The target is a PepSY domain-containing protein from Saccharospirillum, possibly just one domain of it: MLRLLGLTLATALYTVMLTAPVSAENHPCTGAGLPLTTEGAVVQAAECLYSGRVVKVERAGSGSNWVYRLRILLEGGRVRSVDFDPASGQPVNPADRP

The starting binder is an antibody Fv: VH: EVQLVQSGAEVKKPGSSVKVSCKASGGSYSRYVVNWVRQAPGQGLEWMGGIDIFLDKTNYAQKFQGRVTITADESTSTAYMELSSLRSEDTAVYFCAREDYSEDEIKSIWGQGTMVTVSS VL: QSVLTQPPSASGTPGLRVTISCSGSSSIIGRYSINWYQHLPGTAPKLLIHSVNNRQSGVPDRFSGSKSGTSASLAISGLQSEDEADYYCAAFYFSKNVMVFGGGTKLTVL

Backbone model:
Amino acid sequence: MLRLLGLTLATALYTVMLTAPVSAENHPCTGAGLPLTTEGAVVQAAECLYSGRVVKVERAGSGSNWVYRLRILLEGGRVRSVDFDPASGQPVNPADRP
Amino acid sequence: EVQLVQSGAEVKKPGSSVKVSCKASGGSYSRYVVNWVRQAPGQGLEWMGGIDIFLDKTNYAQKFQGRVTITADESTSTAYMELSSLRSEDTAVYFCAREDYSEDEIKSIWGQGTMVTVSS
Amino acid sequence: QSVLTQPPSASGTPGLRVTISCSGSSSIIGRYSINWYQHLPGTAPKLLIHSVNNRQSGVPDRFSGSKSGTSASLAISGLQSEDEADYYCAAFYFSKNVMVFGGGTKLTVL
Repeated sequence: MLRLLGLTLATALYTVMLTAPVSAENHPCTGAGLPLTTEGAVVQAAECLYSGRVVKVERAGSGSNWVYRLRILLEGGRVRSVDFDPASGQPVNPADRP
Repeated sequence: EVQLVQSGAEVKKPGSSVKVSCKASGGSYSRYVVNWVRQAPGQGLEWMGGIDIFLDKTNYAQKFQGRVTITADESTSTAYMELSSLRSEDTAVYFCAREDYSEDEIKSIWGQGTMVTVSS
Repeated sequence: QSVLTQPPSASGTPGLRVTISCSGSSSIIGRYSINWYQHLPGTAPKLLIHSVNNRQSGVPDRFSGSKSGTSASLAISGLQSEDEADYYCAAFYFSKNVMVFGGGTKLTVL
């Protein structure tokens, strides 16, 4: 009796947690759903935020803790390096925000 | 260096379509866009639309939305612009223009132009 | 009418300086990449200046670009007879791949 009630309660809590939306947010510049799931979506987000052209894309980090490292050509011909988080669609370092 | 060679001049009837090709030779950049620009007799340059090759994404000038289709075949390094429902005012020279982006530079390369004449 | 306005013509004297203007909104001039093209009739246009003030390789340093408020400018110093051409400004928004030309300026060298 008590073990069956404990299993059903845990299953119900787990089911409720699994039915929550993965992301309800959209990228503020492109409107794409968050997290960004493709390299193209990340490039579009960065080009939108910086009004620039992404000229190189790399991965930085390892395992589940990697980020996109972007090289972005800006107006005036300057190239900027930005580590980009696909989960937020924003620079990892807030000081790198446009 | 990259060169763009466009298909030859065409004479078309009103209501028909034209498809202009733009073949690239040379070059090593992977990040580029192709724009289509026309110039009617006695007129200025007019942007029609373009394709971002990396994103495989097109955008069109509102004036041409619904009549222009821009595509690319990366296996042949060729971009295409198709304009449908042709009218006499579509008589123009049509240019493809490619912008190559790298960390060091922007290169802007234009095709030689393709004369399209629309007459009955 | 274009969102970028150029005078339809300009003239200058050999050896002197001429300026060609390109007027738009502050959101366009301040936000978009502003390019300048030289166009000799019967040929393809040639990019002179990209990103407001960056000269293309092979373009003489007597060509320069600038912007202020709602206007961008192309300046040609030491004007030469071969500079007689049509000149276009264009706004290019990188992330949207949108391009808009000004109406063009016919430069005459007297």

The site spans a helical stretch (E39, G40, V43, Q44, E47) and neighboring strands carrying R53, R71 and L73, with G76 in a loop. Binder residues take H: or L: for the heavy or light chain, numbered sequentially along each, while target residues have no prefix. All structures and binding effects here are model predictions, not experimental findings.

The first trial, L:S33->D in CDR-L1, is expected to reduce affinity sharply. The serine makes no lasting contact, and the variant cannot be placed reliably on the target. E75 lies nearby, so repulsion between acids is a plausible cause.

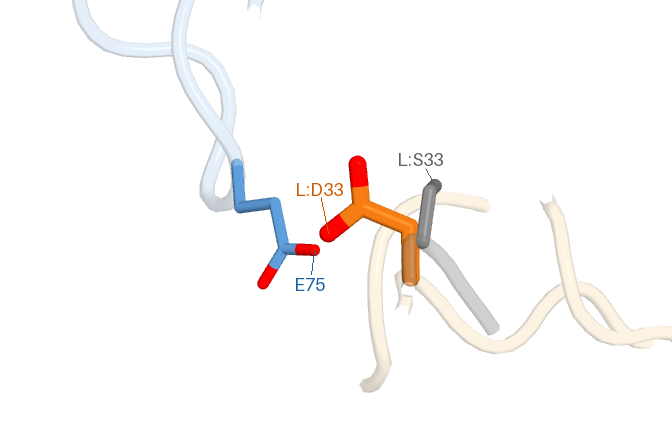
L:S33->D near E75, overlaid on the earlier pose, with the old side chain gray, the new one orange and target residues blue. In every panel, a dashed line is a polar contact in that particular model; only those that persist from model to model count as bonds in the text.

L:F92->I in CDR-L3 is expected to enhance affinity. The phenylalanine only grazes R53, the isoleucine has no persistent contact, and L:S51 stops packing on G76. These contacts do not explain the gain. The variant becomes the working design.

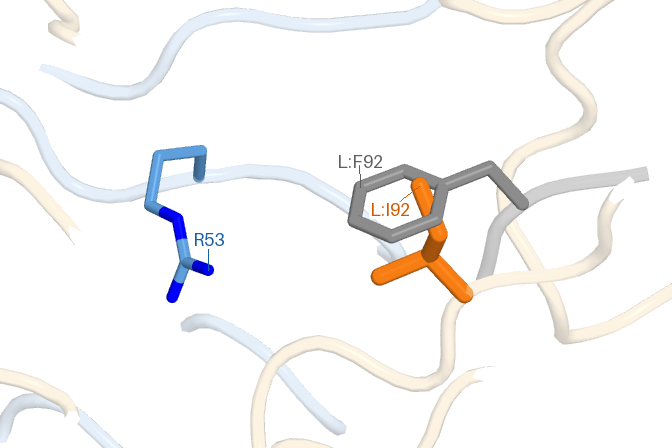
L:F92->I, shown with R53.

With L:F94->Y, also in CDR-L3, predicted affinity holds steady. Tyrosine keeps the ring against G52 and R53, adding contact with L73 and a backbone hydrogen bond to R53. That brings no net benefit, and phenylalanine stays.

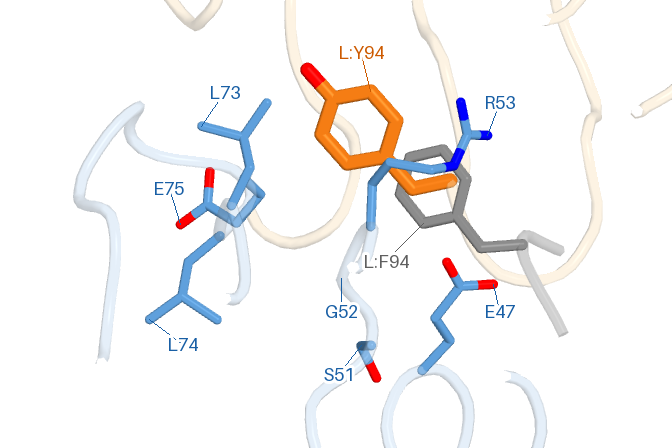
L:F94->Y among E47, G52, R53 and L73.

H:I106->F in CDR-H3 is expected to reduce affinity greatly. Isoleucine rests against L73, a natural pairing of aliphatic side chains. With phenylalanine no dependable pose emerges, perhaps because the larger, rigid ring does not fit.

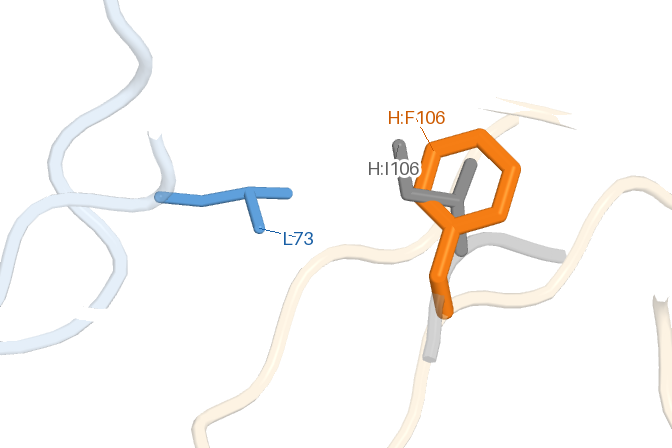
H:I106->F beside L73.

For H:L55->I + H:Y101->H, the prediction is a steep loss of affinity. The CDR-H2 leucine lies on the helix at G40, V43 and Q44, while the CDR-H3 tyrosine covers R53, V55 and L73. The variant has no convincing pose. Altered branching or a smaller, more polar ring could each spoil the packing, and this trial cannot separate them.

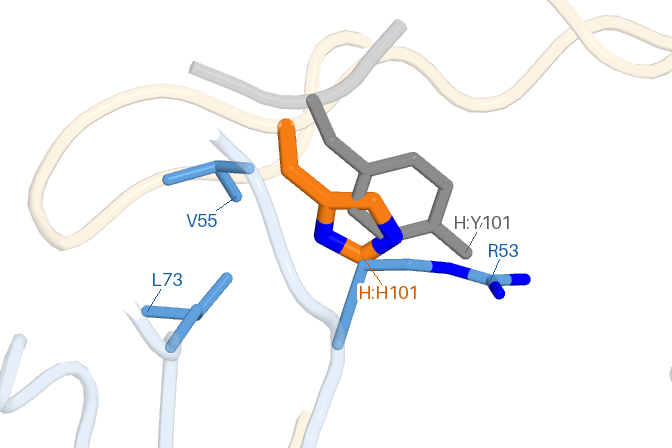
H:Y101->H with R53, V55 and L73, overlaid on the earlier pose.

L:N54->V in CDR-L2 is expected to enhance affinity. Asparagine merely brushes G76 and G77, whereas valine packs against G76. Glycine leaves its backbone exposed, which may suit a compact nonpolar neighbor. Hydrogen bonds also form between the backbones of L:S51 and G76, and from L:S95 to the Q44 backbone. The valine is carried forward.

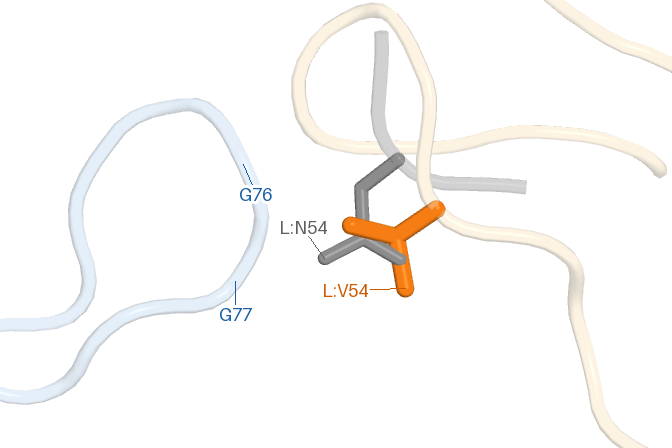
L:N54->V beside G76 and G77.

Tried on this new working design, L:F94->Y is expected to reduce affinity. Both rings lie against E47, G52 and R53, and tyrosine adds a backbone hydrogen bond to R53, so the contacts leave the loss unexplained. Phenylalanine is retained.

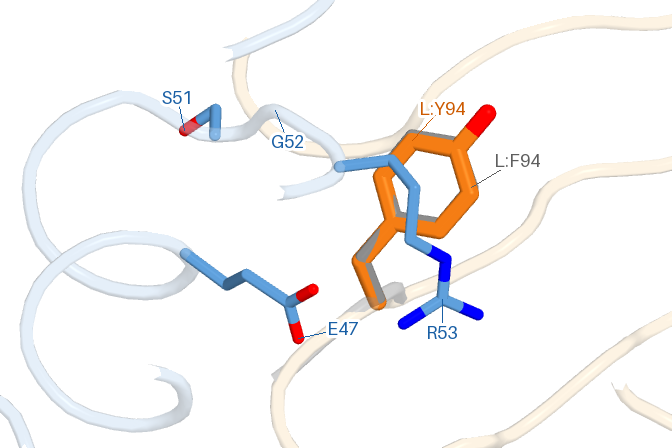
L:F94->Y with E47, S51, G52 and R53.

L:V54->H + L:F94->R brings a large expected reduction in affinity. Histidine hardly reaches G76, and arginine meets L73 instead of E47, G52 and R53. The L:S51 bond to G76 disappears, as does the packing of H:R31 on R53 and L:V52 on E75, while H:D52 ends up near the like-charged E47. Both mutations give up nonpolar packing, so either could be responsible.

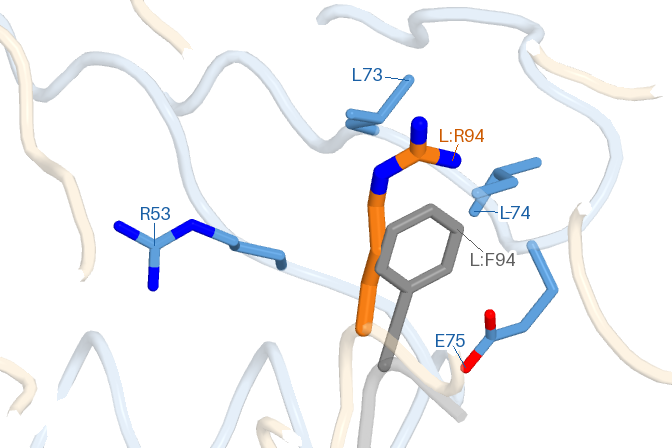
L:F94->R with R53, L73, L74 and E75, the old binder overlaid on the new pose.

H:Y101->Q is expected to reduce affinity severely. The tyrosine lies across R53 and V55, and with glutamine the model finds no trustworthy pose. A broad aromatic face can pack against both arginine and valine, which a flexible amide probably cannot match.

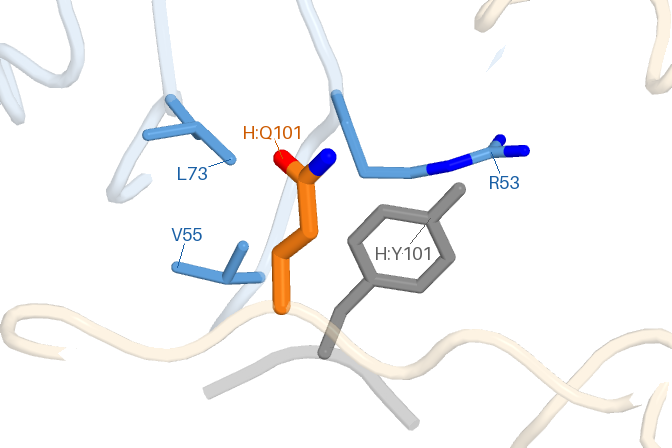
H:Y101->Q near R53, V55 and L73, overlaid on the earlier pose.

Together, H:Y32->I + L:R31->Y are expected to enhance affinity. The CDR-H1 position has no stable contact before or after. In CDR-L1, arginine skims C29 and S51, while tyrosine hydrogen-bonds to S51 through its backbone. H:D52 loses its salt bridge to R53. The new bond may help, but neither mutation is tested alone, and both enter the working design.

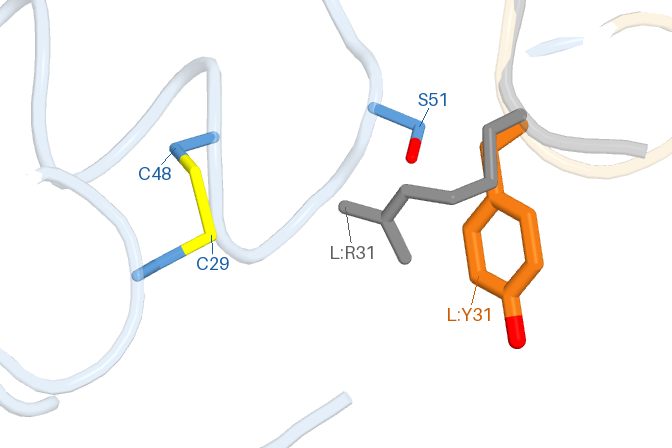
L:R31->Y with C29, C48 and S51.

L:M99->S in CDR-L3 leaves expected affinity essentially unchanged. Neither residue engages the target consistently, although H:Y101 picks up contact with L73. Methionine stays.

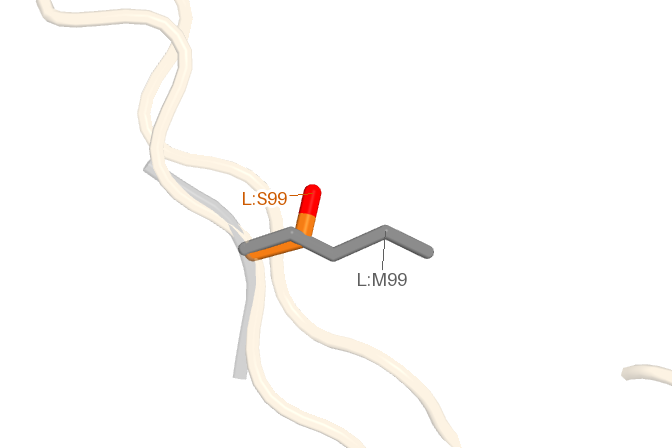
L:M99->S, with no target residue close enough to draw.

L:V52->G in CDR-L2 is predicted to be neutral too. Valine's packing on E75 gives way to a backbone hydrogen bond. L:S33 and the L:I34 backbone also bond to E75, and L:K67 packs against it, but L:F94 loses its backbone bond to R53. The gains and losses may cancel, and valine is kept.

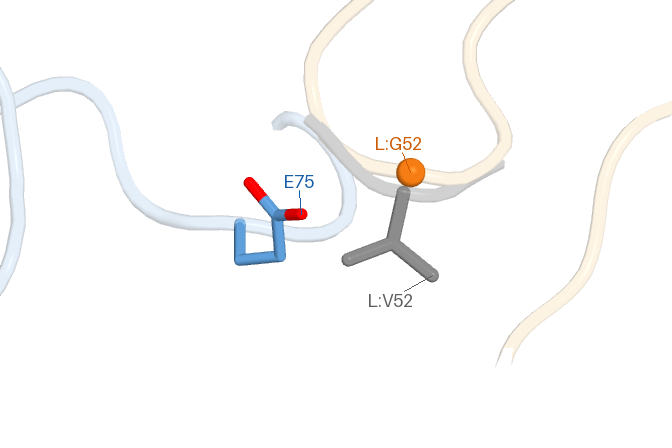
L:V52->G beside E75.

Little change in affinity is expected from L:V52->G + L:N53->S. The same rearrangement around E75 appears, along with the same lost bond to R53. Asparagine and serine both make only glancing contact with G76, so the second mutation seems to add nothing. Neither is adopted.

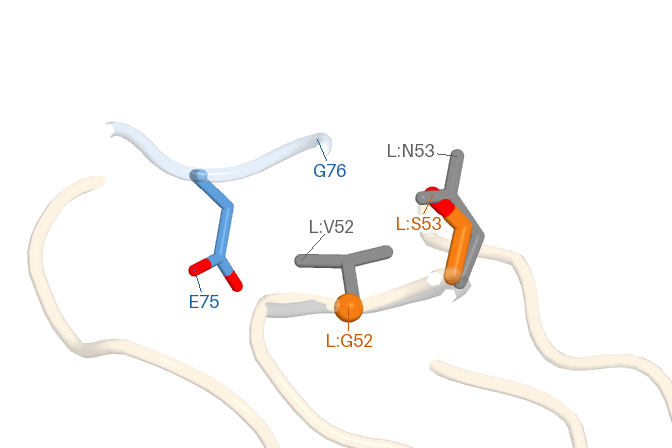
L:V52->G + L:N53->S with E75 and G76.

H:E103->Q + L:S95->K is expected to reduce affinity substantially. The CDR-H3 glutamate forms salt bridges with K56 and R71, while neutral glutamine manages only a hydrogen bond to R71. The CDR-L3 serine hydrogen-bonds to Q44 and nestles against E47 and C48, but lysine keeps only C48. L:F94 also loses its E47 contact and its bond to R53, and H:F54 shifts from V57 to V43. Lost charge pairing and added bulk are both plausible causes.

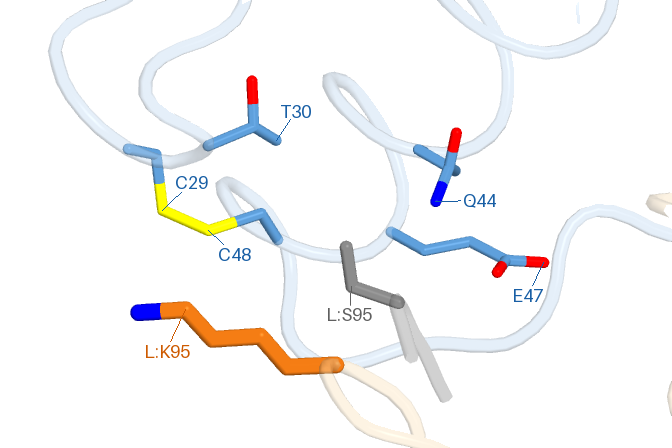
L:S95->K among C29, T30, Q44, E47 and C48.

Back in CDR-L3, L:F94->Y is expected to leave affinity about where it is. Packing on E47, G52 and R53 persists, though this time tyrosine lacks the backbone bond to R53. The extra hydroxyl shows no predicted advantage in any background tried, and phenylalanine remains.

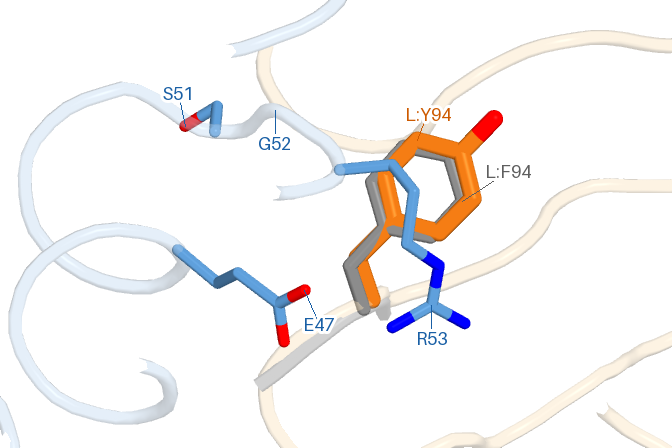
L:F94->Y next to E47, S51, G52 and R53.

Next door, L:Y93->E is expected to reduce affinity drastically. The tyrosine makes only marginal contact with C48, yet the variant has no credible pose. So faint a contact hardly explains this. The ring may support the loop, or the new acid may be unwelcome beside an already acidic helix.

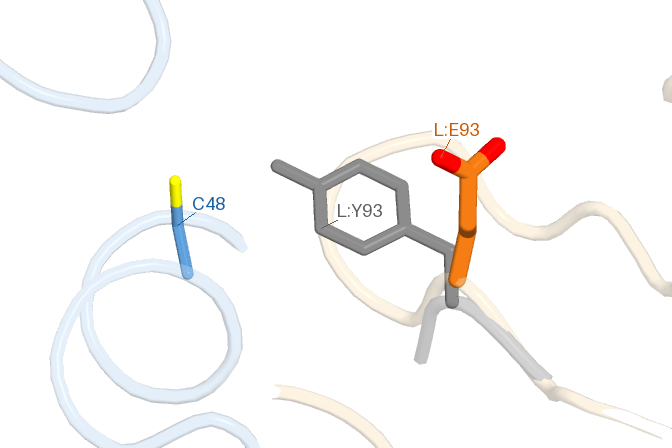
L:Y93->E near C48, overlaid on the earlier pose.

A major drop in affinity is expected from H:V33->M + H:F54->V. The CDR-H1 valine sits at the fringe of R53, and the CDR-H2 phenylalanine packs against V57. After both changes the pose is uncertain. Methionine might crowd R53, or valine might be too short to replace the ring.

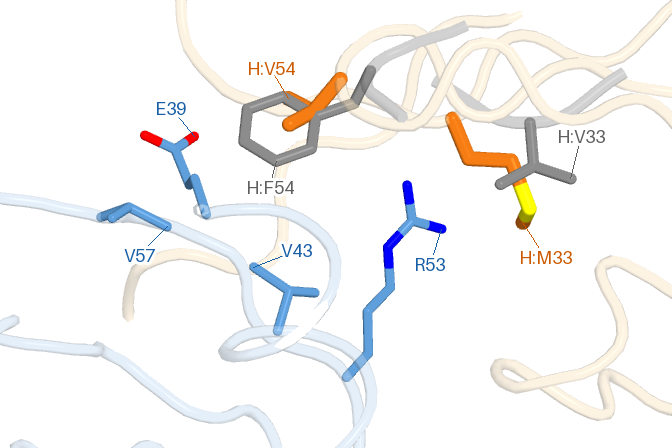
H:V33->M + H:F54->V with E39, V43, R53 and V57.

The best design overall carries L:F92->I + L:N54->V + H:Y32->I + L:R31->Y. Its modelled interface is confident, and it is expected to have much higher affinity than the start: VH: EVQLVQSGAEVKKPGSSVKVSCKASGGSYSRIVVNWVRQAPGQGLEWMGGIDIFLDKTNYAQKFQGRVTITADESTSTAYMELSSLRSEDTAVYFCAREDYSEDEIKSIWGQGTMVTVSS VL: QSVLTQPPSASGTPGLRVTISCSGSSSIIGYYSINWYQHLPGTAPKLLIHSVNVRQSGVPDRFSGSKSGTSASLAISGLQSEDEADYYCAAIYFSKNVMVFGGGTKLTVL

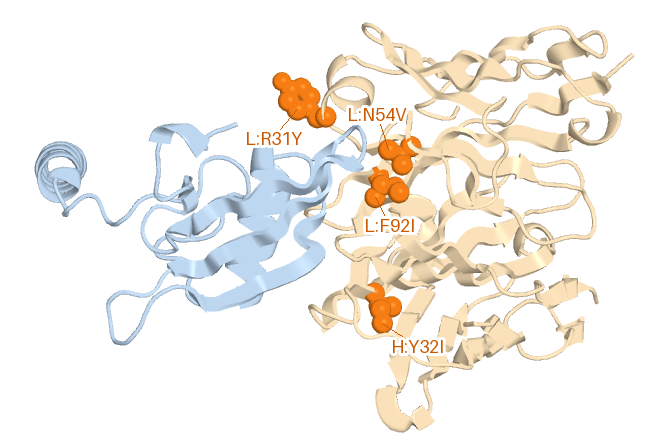
The final complex, with the target pale blue, the binder pale orange and side chains that differ from the start as orange spheres.

For this target, the predictions favor aromatic packing around R53, supplied by tyrosine at H:101 and phenylalanine at L:94. They favor aliphatic side chains nearby, with isoleucine at H:106 against L73 and a compact valine at L:54 against G76. Isoleucine is also preferred to phenylalanine at L:92, for reasons the contacts do not reveal.

The modelled interface further pairs H:R31 with E47, H:E103 with K56 and R71, and L:K67 with E75. H:L55 and the small, hydrogen-bonding L:S95 rest on the helix, H:F54 meets V57, and L:Y31 reaches S51. These are worth keeping, though none is tested in isolation.

The predictions argue against acids at L:33 and L:93, phenylalanine at H:106 and glutamine at H:101. There appears to be more freedom at L:52, L:53 and L:99, where the smaller residues tried leave expected affinity much the same.